Side-chain swaps in a minibinder against a DUF424 family protein

The target was a DUF424 family protein from Candidatus Naiadarchaeales, or possibly one domain of it.

Target sequence: MISYKEYKHGKTDLLIAACDSDLLGKTFHDSEKGLKLEVKKDFYGGSEISAEEFGKQLKKATIANLVGEKTISKAIDLGLVATSSVLKIQGVPHVQIVRGL

Starting binder sequence: MKKFDKKLSKRFNKMFEKYYEEYKKDPEKYELSKELLEEIKDLAKEIKKSLKSSSNKNQFFQQLQYYDVSQKDPASTRFFAKVKRILKRLLQ

A model of the two together, with the target as the first chain:
């Protein structure tokens, strides 16, 4: 299951924050790069949906902030993100999608 | 980041932090300031001078994903997206 939250801004901006549901509230570190991936419940925590339903919503997004293998695998399958754009921290993938990039 | 230019990274961070505070006050009504646009243009010029090969410019853009990881609310995510779009256009 995927946790999914929408943030609308103005007429045309749709930001989606989504993650694998089991990652909510967890924090991951990469000490060598000085990176911290915090899967904040107040940002990523929303409706729990299937990968198929997530895919339908993701196609509408102007910005997406995605965490987790299940969530990002769906985005890759839809051709919305290249594998080279994915950053892994303790094996947990993170990507941000911006329309027009 | 072995190939990441630390000077350019520090300059980007200072620019982002300075103007994000203005954006955060009223994201709905935010308009790109003349000052921020000029700083983005100056940064793009420095990137072109310091990273002459197209491979190096691609590496800088890939390193921007490190900043993606730090964006953990809708306001910062949207602001960073705005800056990335402008930078990409200027570096084409």
């Amino acid at each position: 299951m995927i946790s999914y939250k929408e943030y609308k801004h103005g007429k045309t901006d749709l930001l989606i924050a989504a993650c694998d549901s089991d990652l909510l509230g967890k924090t991951f570190h990469d000490s060598e790069k000085g990176l911290k991936l915090e899967v904040k419940k107040d940002f990523y925590g929303g409706s729990e949906i299937s990968a198929e339903e997530f895919g339908k919503q993701l196609k509408k997004a102007t910005i997406a902030n995605l965490v987790g293998e299940k969530t990002i695998s769906k985005a890759i399958d839809l051709g919305l993100v290249a594998t080279s754009s994915v950053l892994k921290i303790q094996g947990v993938p993170h990507v941000q999608i911006v329309r027009g990039l | 980041m072995k190939k990441f230019d630390k000077k350019l990274s520090k300059r980007f961070n200072k620019m982002f932090e300075k103007y994000y505070e203005e954006y955060k006050k009223d994201p709905e009504k935010y308009e790109l300031s003349k000052e921020l646009l000029e700083e983005i243009k100056d940064l793009a010029k420095e990137i072109k001078k310091s990273l002459k090969s197209s491979s190096n410019k691609n590496q800088f853009f890939q390193q921007l994903q490190y900043y993606d990881v730090s964006q953990k609310d809708p306001a910062s995510t949207r602001f960073f997206a705005k800056v990335k779009r402008i930078l990409k256009r200027l570096l084409q």

All structures and binding outcomes described here were computed, not measured.

1. The first mutant, D68N, was predicted to bind about as well as the starting design, which remained the running best. In the binder's third helix, D68 had rested against target Q96, whereas the asparagine found no lasting partner. Neither that contact nor the negative charge appeared essential.

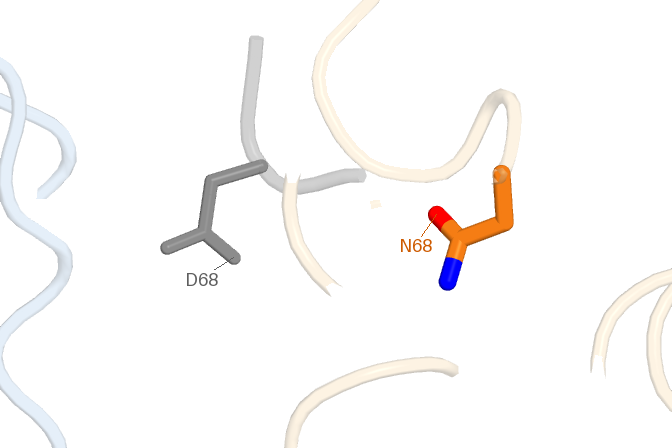
D68N, with the old binder laid onto the new pose and no target residue near enough to draw; close-ups show the old side chain in gray, the new in orange and target residues in blue. Each close-up shows one of several predicted models, with close polar atoms joined by dashes; the text goes by what most predictions agree on, which may be fewer bonds.

2. K72M left predicted affinity essentially unchanged and was not kept. From the loop between the third and fourth helices, the lysine had touched target K40 and hydrogen-bonded to target Y44 and H94. Methionine gave these up and lay against target F43, while binder Q65 gained a hydrogen bond to the backbone of target Q96. The gains and losses may have cancelled.

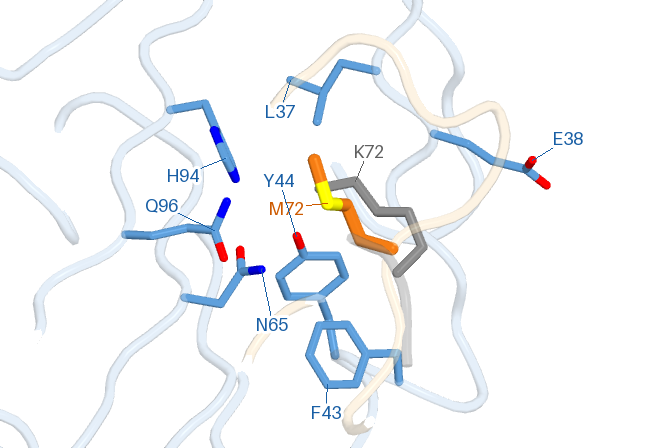
K72M, with target residues including F43, Y44 and H94.

3. The double mutant D68N and A81G was predicted to bind worse than the starting design and was discarded. It could not be placed reliably on the target, so its contacts were unknown. Since D68N alone had been neutral, suspicion fell on A81G. The alanine had sat in the fourth helix against target I63 and V98, and glycine would both remove its methyl group from that hydrophobic patch and loosen the helix.

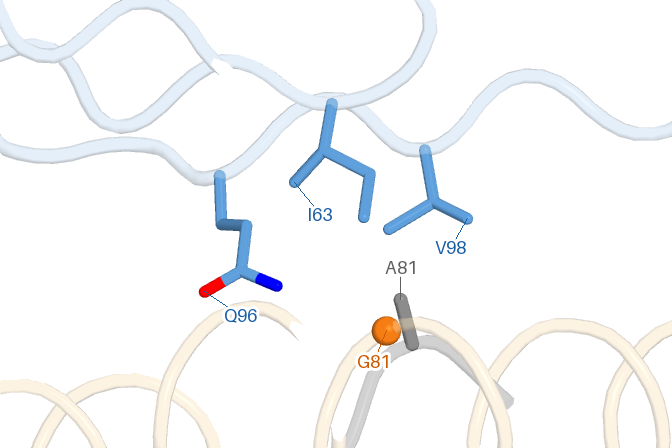
A81G, with target I63, Q96 and V98.

4. Together, K72N and K88H were predicted to strengthen binding, and this mutant became the running best. The loop asparagine still touched target K40 but lacked the lysine's hydrogen bonds to target Y44 and H94. In the fourth helix, histidine met target L101 just as lysine had. The contacts offered no clear explanation. Removing a positive charge beside target K40 could have helped, but K72M had done so without benefit, and neither swap could be credited separately.

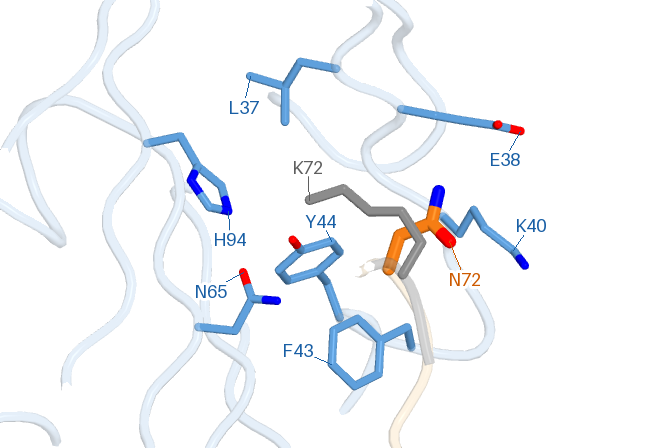
K72N, with target residues including K40, Y44 and H94.

5. R78F was predicted to boost binding and was carried forward in the new running best. In the fourth helix, arginine had touched target H9 and L15 and hydrogen-bonded to the backbone of target Y7. Phenylalanine nestled among target Y7, H9, L15 and I63, a largely aromatic and aliphatic surface that probably suited a nonpolar ring better than a charged group. The binder also settled into a different position, in which its Y19 and the backbone of its P27 hydrogen-bonded to target H9, with its Y23 resting alongside.

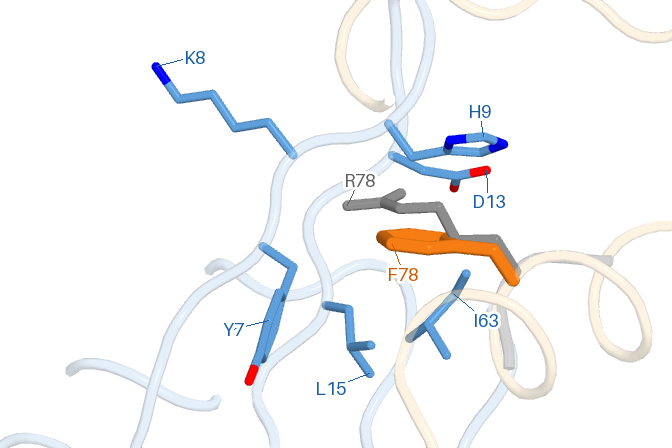
R78F, with target residues including Y7, H9, L15 and I63.

6. Predicted affinity fell with H88Y, so the histidine stayed. Both rings touched target L101 from the fourth helix, but with tyrosine the binder moved. It gained contacts elsewhere, including binder F61 against target L101, while binder Y19, Y23 and P27 lost their hold on target H9. The larger ring may have favored a placement that sacrificed the opposite end of the interface.

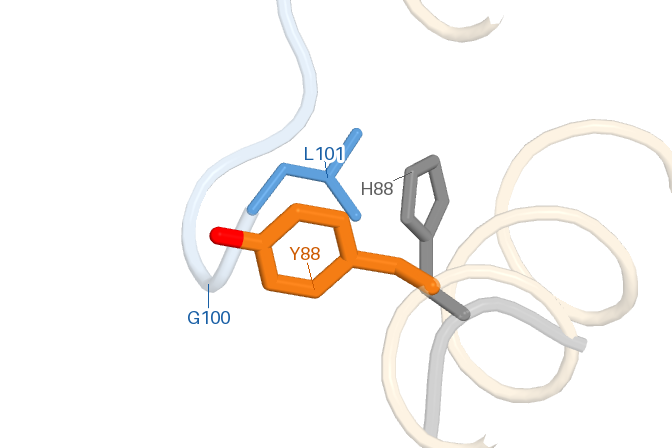
H88Y, with target G100 and L101.

7. R85K made no appreciable difference in silico and was not adopted. The arginine, in the fourth helix, had formed a salt bridge with target D13, lain against target V98 and hydrogen-bonded to the backbone of target R99. Lysine lost the polar interactions but kept V98 and added target L101. A long side chain covering this hydrophobic surface therefore seemed sufficient.

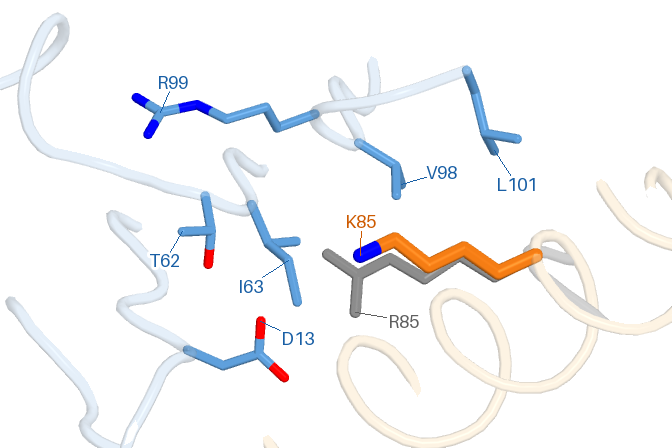
R85K, with target residues including D13, V98, R99 and L101.

8. The K84F mutant underperformed the running best in silico and was set aside. Lysine had only grazed target Q96 and L101 from the fourth helix, whereas phenylalanine made fuller contact with target V98 and L101. However, binder Y19, Y23 and P27 again let go of target H9. As with H88Y, a bulky ring near target L101 seemed to cost more at a distance than it gained locally.

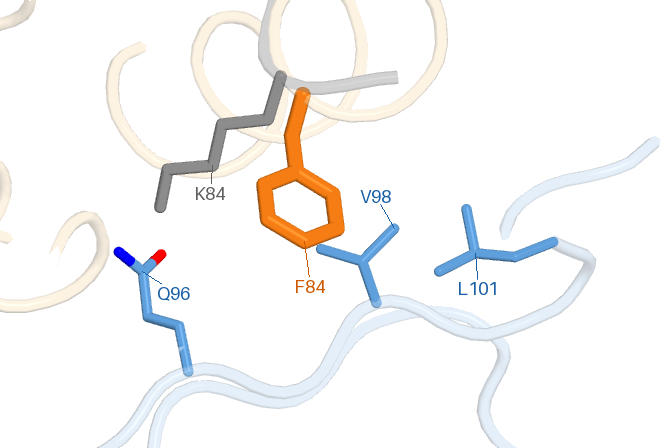
K84F, with target Q96, V98 and L101.

9. Combining Y30F with D68Y was predicted to weaken binding, and neither was retained. Binder Y30, in a loop, had touched target H9, and binder D68 had hydrogen-bonded to target Q96. Neither replacement held a consistent contact, and the hydrogen bonds from binder Y19 and P27 to target H9 also disappeared. Either swap could have been responsible.

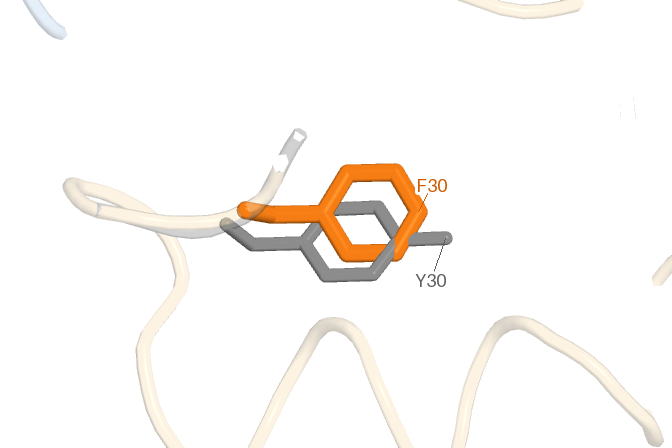
Y30F, with the old binder laid onto the new pose and no target residue near enough to draw.

10. With Q65L and F78D, predicted affinity dropped sharply, and the running best stood. Position 65, in the binder's third helix, had no persistent contact before or after. At position 78, aspartate touched and hydrogen-bonded to target H9 but abandoned target Y7, L15 and I63, and it brought a negative charge close to target D13. The binder was displaced, and its Y19, Y23 and P27 left target H9. Lost hydrophobic contact and charge repulsion were plausible causes, although a contribution from Q65L could not be excluded.

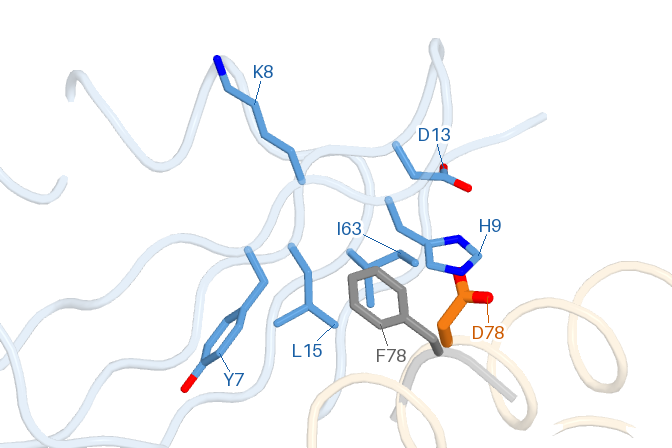
F78D, with target residues including Y7, H9, D13, L15 and I63.

11. N72D was predicted to diminish binding and was rejected. In the running best, the loop asparagine had come to lie against target F43 and Y44, hydrogen-bonding to target Y44, N65 and the backbone of E38. Aspartate exchanged this network for a salt bridge with target K40 and sat near the like charge of target E38. Binder Y19, P27 and Y30 also lost contacts with target H9. A neutral amide, able to donate as well as accept hydrogen bonds, appeared to fit better than a carboxylate.

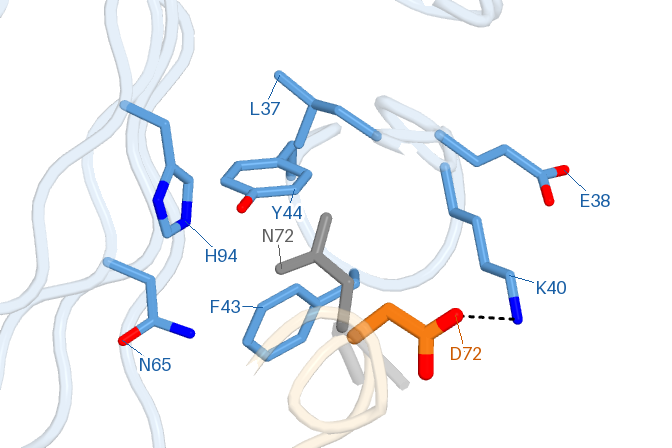
N72D, with target residues including E38, K40, F43, Y44 and N65.

12. The Y19L mutant was predicted to bind worse, so tyrosine was retained. From the first helix, Y19 had hydrogen-bonded to target H9, which the shorter, nonpolar leucine could not do. Binder Y23, P27 and Y30 lost their contacts with the same histidine, suggesting that Y19 helped to hold the whole group in place.

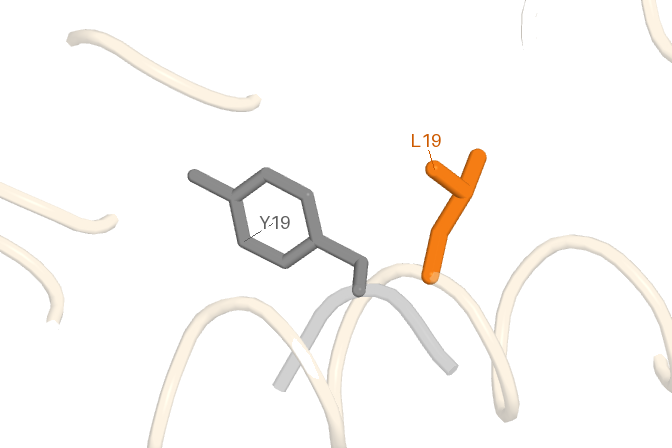
Y19L, with the old binder laid onto the new pose and no target residue near enough to draw.

13. Predicted affinity rose with S70Q, which joined the running best. The serine, in the third helix, had only brushed target G34, L35 and K36. Glutamine lay along target L35 and hydrogen-bonded to the backbone of target K36, so its extra length probably brought an amide within reach of that strand. Binder Q65 also gained contact with target L87 and hydrogen bonds to target H94, although binder Y66 parted from target K33.

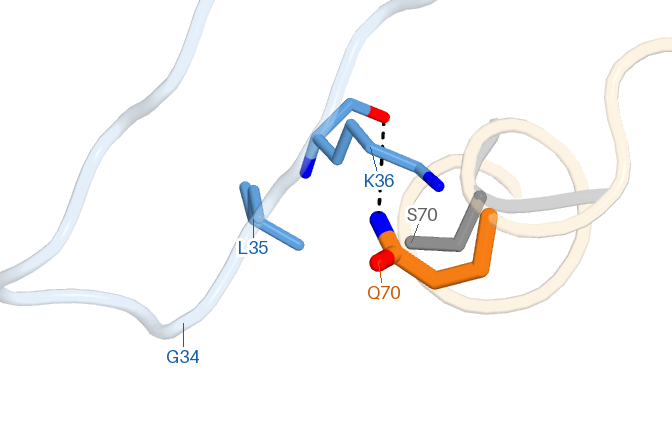
S70Q, with target G34, L35 and K36.

14. E28Q was predicted to weaken binding and was not carried forward. The backbone of this binder loop residue had hydrogen-bonded to the backbone of target G10, but with glutamine it only skimmed target K8, H9 and G10. Because the lost bond did not involve the side chain, the effect was presumably indirect, perhaps through the conformation of the loop.

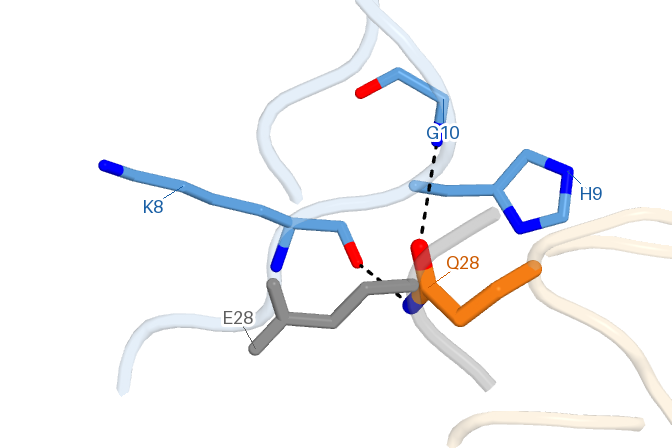
E28Q, with target K8, H9 and G10.

15. Y23F underperformed in silico, leaving the running best unchanged. The tyrosine had leaned on target H9 from the first helix. Phenylalanine hardly reached it, and the hydrogen bond from binder Y19 to that histidine was lost too. The hydroxyl of Y23 may thus have helped to position both tyrosines, despite making no hydrogen bond to the target itself.

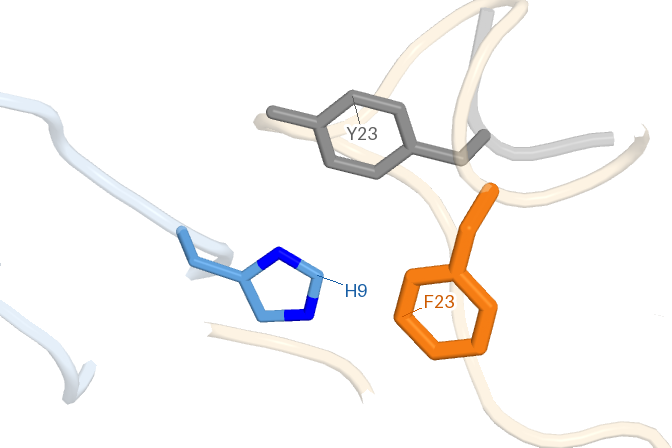
Y23F, with target H9.

16. The charge reversal E21K was predicted neither to strengthen nor to weaken binding, and the glutamate stayed. Neither side chain engaged the target from this position in the first helix, which probably explained the tolerance.

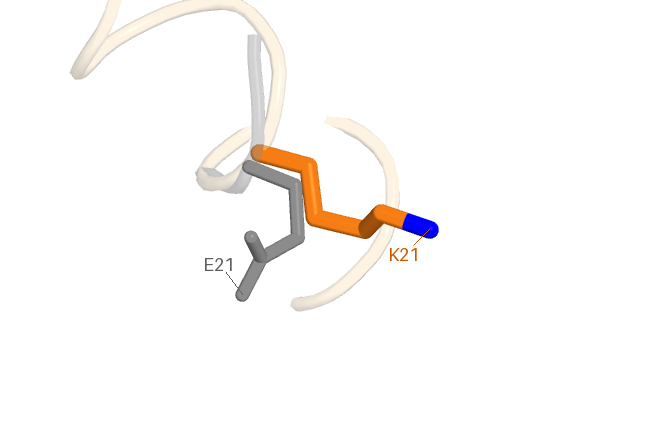
E21K, with no target residue near enough to draw.

17. Paired swaps V69A and K82Y lowered predicted affinity, and both were dropped. In the third helix, valine had sat against target L37 and H94, whereas alanine made only glancing contacts, and binder Q65 lost its interactions with target L87 and H94. In the fourth helix, tyrosine preserved the contact and hydrogen bond of K82 with target H9 and added a hydrogen bond to target D13. The contacts pointed toward the smaller residue at position 69, but neither swap was tested alone.

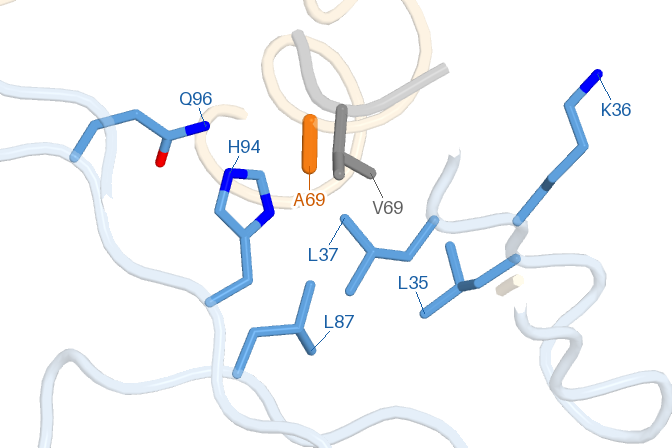
V69A, with target residues including L37, L87 and H94.

18. R85P was predicted to diminish binding and was not kept. Proline retained none of the arginine's interactions with target D13, V98 and R99. Binder K82 took over the salt bridge to target D13, but binder Q65 lost its hydrogen bonds to target H94. Given that lysine had been tolerated here, the likelier causes were the loss of contact with target V98 and distortion of the fourth helix by proline, which lacks a backbone NH.

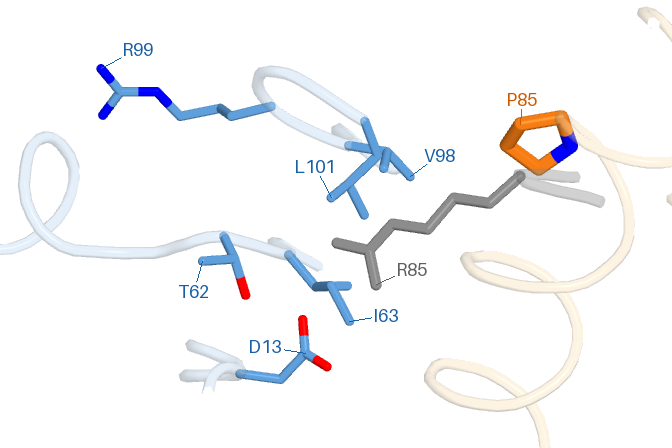
R85P, with target residues including D13, V98 and R99.

19. The F78N mutant was predicted to bind far worse than the running best and was discarded. Of the phenylalanine's partners, target Y7, H9, L15 and I63, asparagine kept only H9. Hydrogen bonds from binder Y19 and P27 to target H9, and from binder E28 to target G10, vanished as well. This single, uncharged swap suggested that losing the hydrophobic ring was enough for a large penalty, even without the repulsion seen with aspartate.

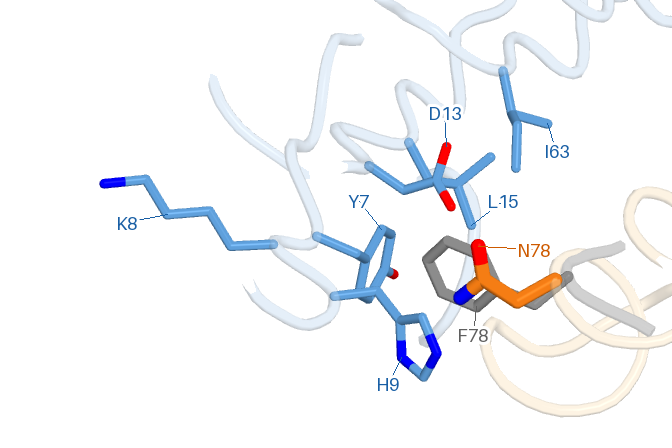
F78N, with target residues including Y7, H9, L15 and I63.

The best design overall was the mutant from paragraph 13, carrying S70Q, K72N, R78F and K88H. It was predicted to bind far better than the starting design, and its interface was modelled with confidence.

Final binder sequence: MKKFDKKLSKRFNKMFEKYYEEYKKDPEKYELSKELLEEIKDLAKEIKKSLKSSSNKNQFFQQLQYYDVQQNDPASTFFFAKVKRILHRLLQ

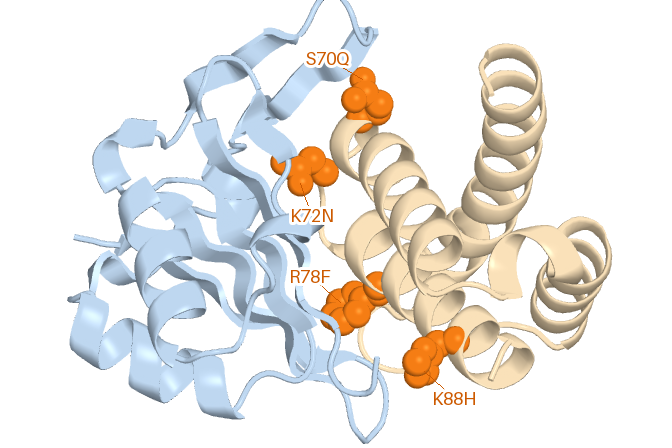
The whole final complex, with the target in pale blue, the binder in pale orange and the side chains that differ from the start as orange spheres.

Above all, the predictions favored a hydrophobic ring at binder position 78, where phenylalanine covered target Y7, H9, L15 and I63 and outperformed arginine and asparagine. They also favored enclosing target H9 with tyrosines at binder positions 19 and 23, supported by the loop containing P27, E28 and Y30. Many of the mutants that underperformed had lost part of this arrangement.

Elsewhere, the preferred side chains were neutral amides: glutamine at binder position 70, reaching target L35 and the backbone of K36, and asparagine at 72, beside target E38, F43, Y44 and N65. Position 85 accepted either arginine or lysine against target V98. Alanine at 81, against target I63 and V98, and valine at 69, against target L37 and H94, seemed worth preserving, although the evidence came from double mutants.

The predictions argued against small polar residues at binder position 78, aspartate at 72, proline at 85 and probably glycine at 81. They also disfavored phenylalanine at 84 and tyrosine at 88, where added bulk near target L101 coincided with a weaker modelled hold on target H9.